Client: A phenylalanine sits beside a lysine on a strand at this site of MazF, a bacterial toxin. How does my minibinder meet it?

The target is: MYKQRDILLIPIPFTDLTSSKKRPVLVLSNDDYNSKTDDIIVVAITSNFTSKDYSVFITNSDLLEGNLKIDSCIRVDKIYTLAQNIVIKKFGEVNDDVMNRVKNKINELIK

The starting binder is: SPEIERLVKILEVEIEKAKTDPKLAAIVEKILITLLAEGKREGNKELEKSMFDLLLMFYAATN

Co-folded model of the target and the binder:
């Protein structure tokens, strides 16, 4: 159902039950993993730039599907394993170039 | 549609304000979700797409 490179909306971890706090995320886990498990592995997306070690900048031109109205970054150090059934919505998909940049930044993080 | 374009611009301003105002953020989120649903019900594709795109903008901006 959900694929690598998808942009999804999820509830923010540690959000209380009365909060509407939700966060866009990028799916890292590959399609084989996603098809065989109840989980996905994701990284956070935000337009709130901190100065940005372990972030990948994205603009609307980086999406194969969907429309990104505000320049954003992918926080590759904000990694989560989540149940697939908590996903609220799919917003789009990033291109392969973004995915390659994310992979490179993760390698920098964990090398 | 000029009306939808004006609505989008108004909501973009409110999204910017919502970054620092949690009560406003809750109101803006509800408005976007409601308008998205209304666009779907009425078959208004431009409204639906505009609110869908603003909803991603909203969540990226407020987290």
């Amino acid at each position: 159902m959900y694929k690598q490179r998808d942009i999804l909306l999820i509830p923010i971890p540690f959000t209380d039950l009365t909060s509407s706090k939700k966060r866009p995320v990028l799916v890292l886990s590959n399609d084989d993993y996603n098809s065989k498990t109840d989980d996905i592995i994701v990284v956070a997306i935000t337009s709130n730039f901190t100065s940005k070690d372990y972030s990948v900048f994205i603009t609307n031109s980086d999406l194969l599907e969907g429309n990104l109205k505000i320049d954003s970054c992918i926080r590759v150090d904000k990694i989560y394993t989540l149940a697939q059934n908590i996903v609220i919505k799919k917003f789009g998909e990033v291109n392969d170039d973004v995915m390659n940049r994310v992979k490179n930044k993760i390698n920098e993080l964990i090398k | 549609s000029p009306e939808i374009e004006r609505l989008v611009k108004i909501l973009e301003v409110e999204i910017e304000k919502a970054k620092t105002d949690p009560k406003l953020a809750a109101i803006v989120e509800k408005i976007l979700i409601t308008l998205l649903a209304e666009g779907k019900r009425e078959g208004n594709k431009e409204l639906e797409k505009s609110m869908f795109d603003l909803l991603l903008m909203f969540y990226a901006a407020t987290n």

Consultant: Mainly through helix 3. Binder Phe52, Leu55, Leu56 and Tyr59 gather around that residue, the target's Phe91, while binder Asp53, Leu54 and Met57 lie against the target loop from Asn67 to Ile70. All structures and effects here are computed, and none is confirmed by experiment. Each round is compared with the parent, the best design so far.

Client: What does the replacement F52H do in helix 3?

Consultant: Predicted affinity falls steeply. Binder Phe52 rests against the target's Lys89 and Phe91, whereas the histidine variant cannot be placed reliably. Histidine may suit that surface poorly, though this does not show that the position must be hydrophobic.

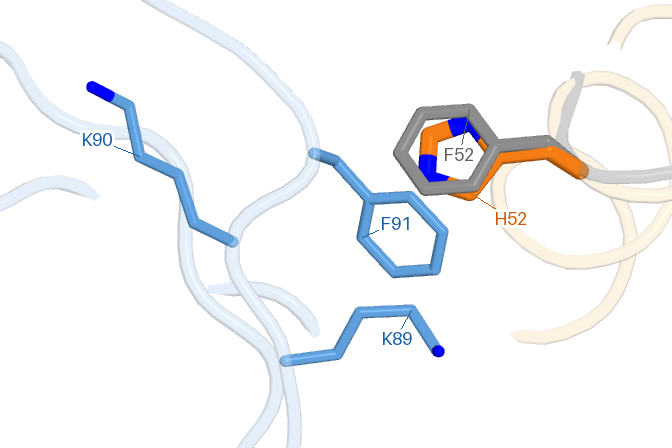
F52H is laid onto the parent's pose, with the old side chain gray, the new one orange and target Lys89, Lys90 and Phe91 blue. Only one of the repeated predictions is pictured each time, with dashes for its possible hydrogen bonds; the text follows the consensus of the predictions, so the two can differ.

Client: And A61D, near the end of that helix?

Consultant: The predicted effect is strongly negative. Binder Ala61 only grazes the target's Ser47 and Ile70, and aspartate leaves no convincing complex. A charge beside the hydrophobic isoleucine may be costly.

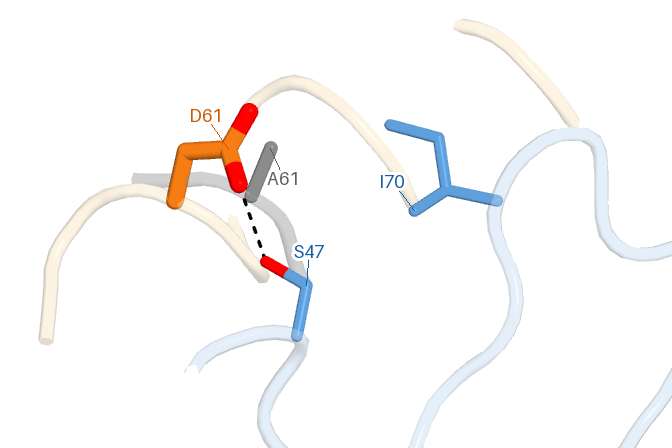
A61D is shown with target Ser47 and Ile70.

Client: What about Y59I together with A61L?

Consultant: Predicted affinity falls a long way, and the binder's placement becomes uncertain. Its Tyr59 spans the target's Leu9, Lys22, Pro24 and Phe91, a reach isoleucine probably lacks. Leucine at 61 could also crowd the interface, so neither replacement takes the blame alone.

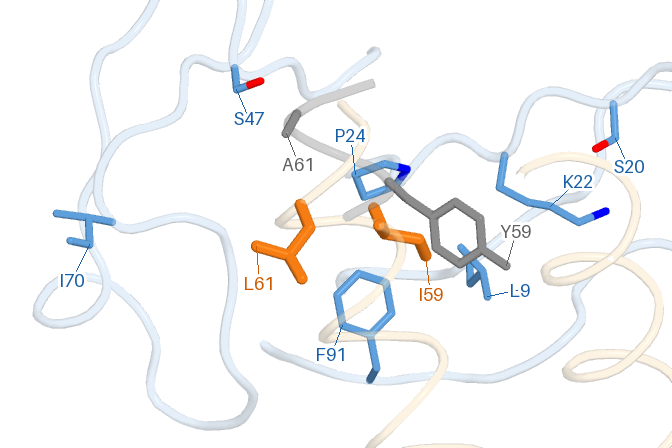
Y59I and A61L appear with target residues including Leu9, Lys22, Pro24, Ile70 and Phe91.

Client: How does L56V fare, in the middle of helix 3?

Consultant: It has a large negative predicted effect. Binder Leu56 nestles among the target's Pro24, Leu68 and Phe91. Valine yields no dependable arrangement, perhaps because it is too short to fill that hydrophobic patch.

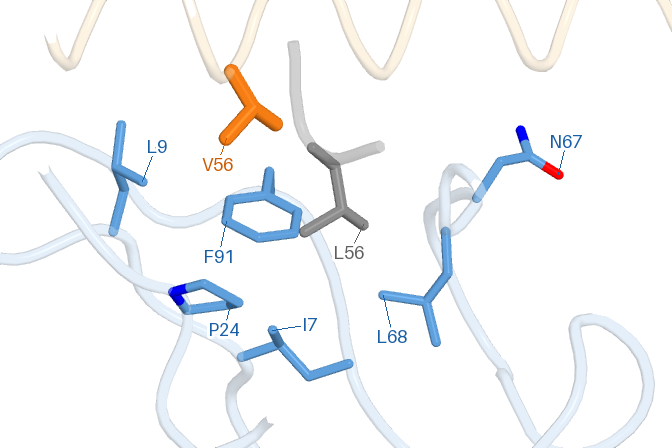
L56V is shown among target residues including Pro24, Leu68 and Phe91.

Client: And D53S, a turn earlier?

Consultant: Predicted affinity falls sharply. Binder Asp53 hydrogen-bonds to the target's Asn67 and lies against Lys69. Serine is shorter and uncharged, which may be why its variant has no clear docking position.

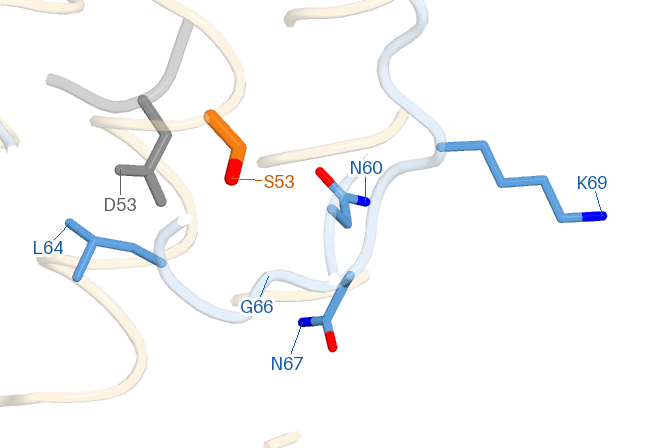
D53S appears with target residues including Asn67 and Lys69.

Client: What happens with A60Y?

Consultant: The predicted effect is heavily negative. Binder Ala60 comes close enough for its backbone to hydrogen-bond with the target's Ser47. The tyrosine variant has no trustworthy fit, suggesting too little room for a ring.

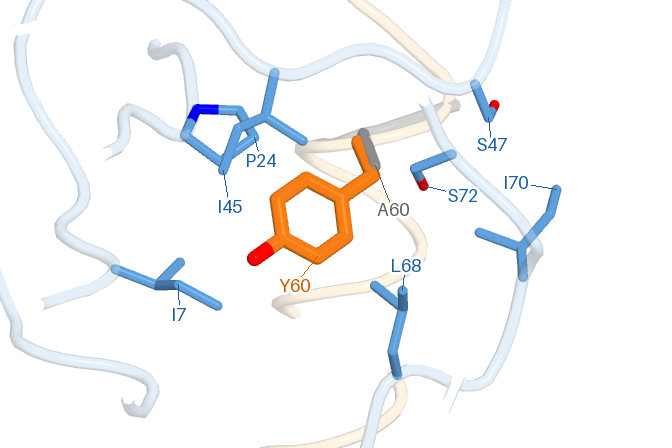
A60Y is laid onto the parent's pose near target Pro24, Ile45, Ser47 and Ile70.

Client: Suppose the round pairs L55V with A60T?

Consultant: Predicted affinity is essentially unchanged, so the parent stays. Binder Val55 touches the target's Phe91 as leucine does. Binder Thr60 keeps the backbone bonds to target Ser47 and adds contact with Pro24 and Thr46, but binder Tyr59 loses Phe91. Gains and losses may cancel.

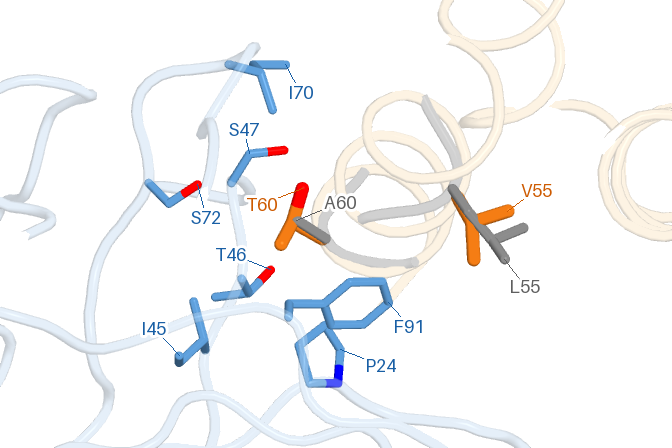
L55V and A60T are shown with target residues including Pro24, Thr46, Ser47 and Phe91.

Client: And L55I alone?

Consultant: There is a large fall in predicted affinity. Binder Leu55 leans on the target's Phe91, while isoleucine gives no reliable complex. Valine, similarly branched, is tolerated alongside A60T, so the contacts leave this unexplained.

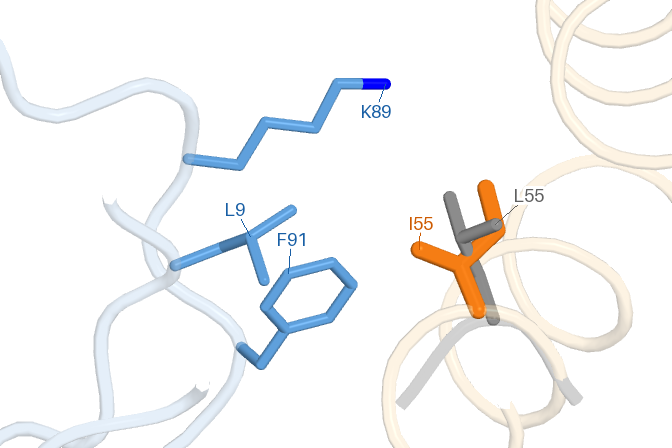
L55I appears beside target Leu9, Lys89 and Phe91.

Client: What comes of K19R in helix 1 with F52N in helix 3?

Consultant: Predicted affinity rises, and both replacements enter the parent. Binder Lys19 merely brushes the target's Ile70, whereas arginine hydrogen-bonds to its Ser47 and Asn48. Binder Asn52 retains contact with target Phe91 and turns packing against Lys89 into a hydrogen bond. Either replacement could be responsible, or both.

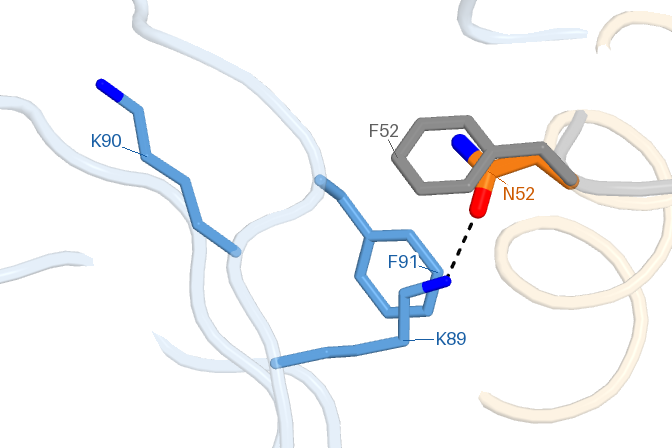
F52N is shown with target Lys89, Lys90 and Phe91.

Client: How does D53Q compare with that parent?

Consultant: Its predicted effect is negative. Binder Gln53 still hydrogen-bonds to the target's Asn67 but loses contact with Lys69, and the bonds made by binder Asn63 rearrange. Together with serine, this suggests that a negative charge beside that lysine matters.

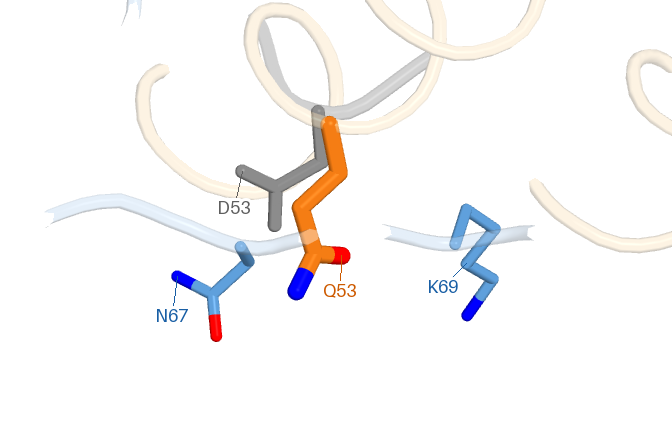
D53Q appears with target Asn67 and Lys69.

Client: And A61K?

Consultant: Predicted affinity falls. Binder Lys61 keeps the parent's backbone bond to target Asn48 and adds packing against Ile70. However, hydrogen bonds from binder Arg19 to target Ser47 and from binder Ala60 to target Thr46 disappear. A longer side chain may disturb its neighbours.

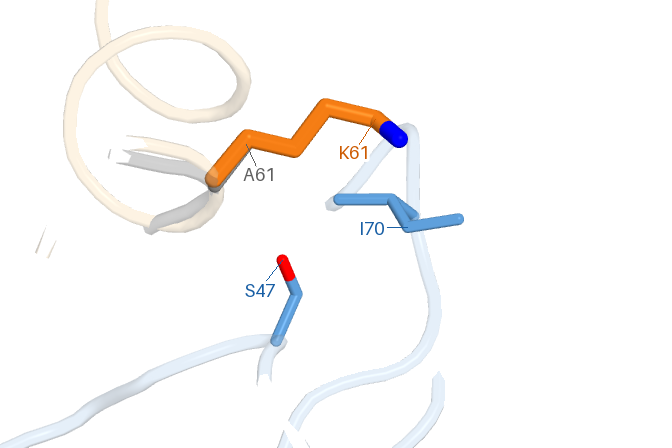
A61K is shown beside target Ser47 and Ile70.

Client: What does V8W do, early in helix 1?

Consultant: The predicted effect is strongly negative. Binder Val8 scarcely reaches the target's Lys69, yet with tryptophan the docking becomes uncertain. The contacts do not explain this, although the bulk might upset the binder's own helix packing.

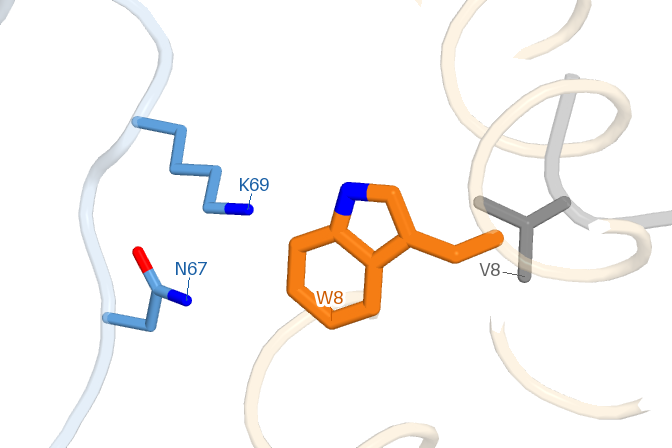
V8W appears near target Asn67 and Lys69.

Client: And K49N, in helix 3?

Consultant: Predicted affinity falls far below the parent's. Binder Lys49 has only a glancing contact with the target's Asn67. The variant docks differently, with its Asn49 against target Asn48 and hydrogen-bonded to Thr50, so these contacts belong to another arrangement altogether. Why it moves is unclear.

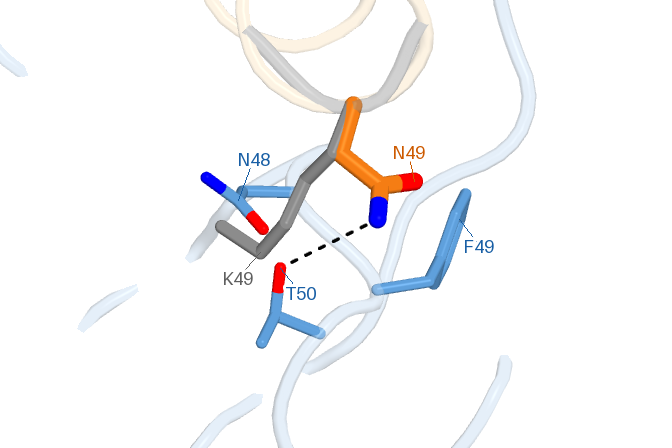
K49N is shown with the old binder laid onto the new pose, near target Asn48, Phe49 and Thr50.

Client: What about E16M, in helix 1?

Consultant: The predicted effect is positive, and the replacement is carried forward. Binder Glu16 hardly meets the target's Ile70, whereas methionine packs against it. A flexible nonpolar chain plausibly suits isoleucine better than a carboxylate does. Binder Glu12 loses its packing against target Lys69 but keeps their salt bridge.

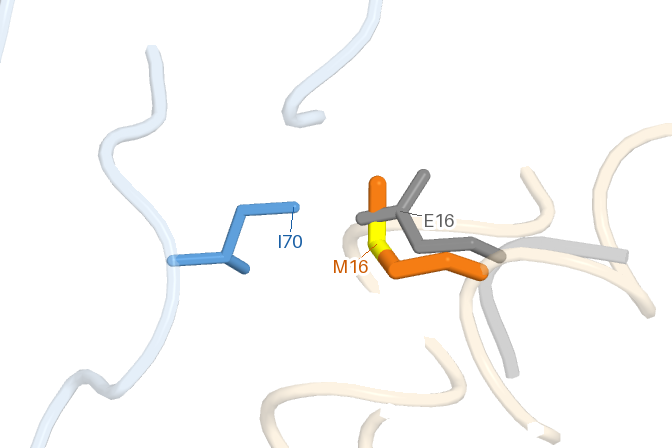
E16M appears beside target Ile70.

Client: How does N52R turn out?

Consultant: Predicted affinity falls, so asparagine stays. Binder Arg52 still touches the target's Phe91 but gives up the hydrogen bond to Lys89, and binder Lys40 now lies close to that lysine. Repulsion among positive charges is a likely cause.

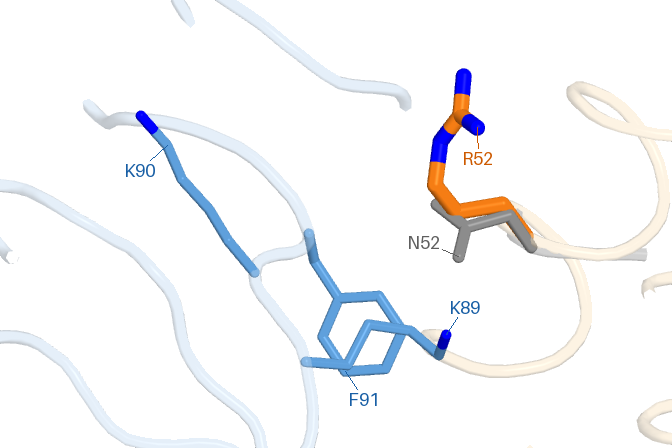
N52R is shown with target Lys89, Lys90 and Phe91.

Client: And L36E, in helix 2?

Consultant: Predicted affinity rises, making this the parent. Binder Leu36 only skims the target's Lys89, while glutamate forms a salt bridge with it. Complementing that charge probably accounts for the gain.

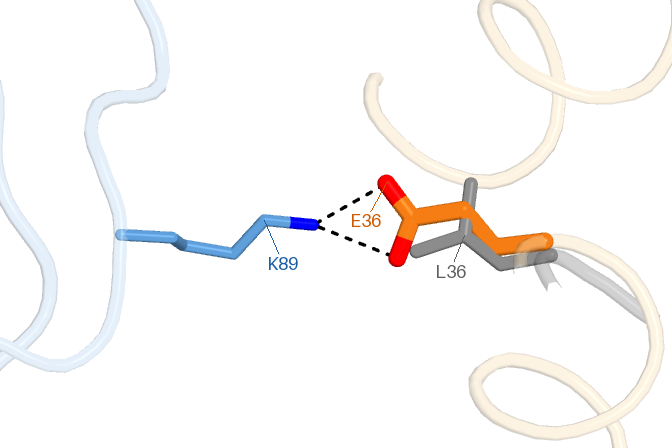
L36E appears beside target Lys89.

Client: Which design ranks highest overall?

Consultant: The one carrying E16M, K19R, L36E and F52N. Its predicted affinity is far above the starting design's, and its interface is modelled with confidence.

Its sequence is: SPEIERLVKILEVEIMKARTDPKLAAIVEKILITLEAEGKREGNKELEKSMNDLLLMFYAATN

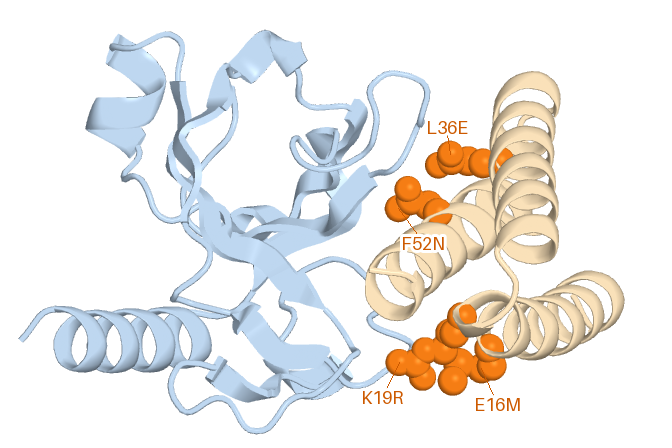
The whole complex shows the target in pale blue and the binder in pale orange, with side chains that differ from the start as orange spheres.

Client: So what does this target want from a binder?

Consultant: The predictions favor a hydrophobic centre on helix 3, with binder Leu55, Leu56 and Tyr59 covering the target's Leu9, Pro24, Leu68 and Phe91, and methionines at 16 and 57 against its Ile70. They favor small side chains at 60 and 61, where the binder's backbone bonds to target Ser47 and Asn48, though threonine at 60 is tolerated alongside Val55.

Around that centre, they favor acidic partners for the target's lysines: Glu12 and Asp53 for Lys69, Glu29 for Lys22, and Glu36 for Lys89. Binder Arg19 and Asn52 supply hydrogen bonds and are favored as a pair.

They weigh against histidine or arginine at binder position 52, serine or glutamine at 53, isoleucine at 55, valine at 56, a large ring at 60 and charge at 61. Even positions 8 and 49, on the fringe of the interface, fare much better in the predictions with their original valine and lysine.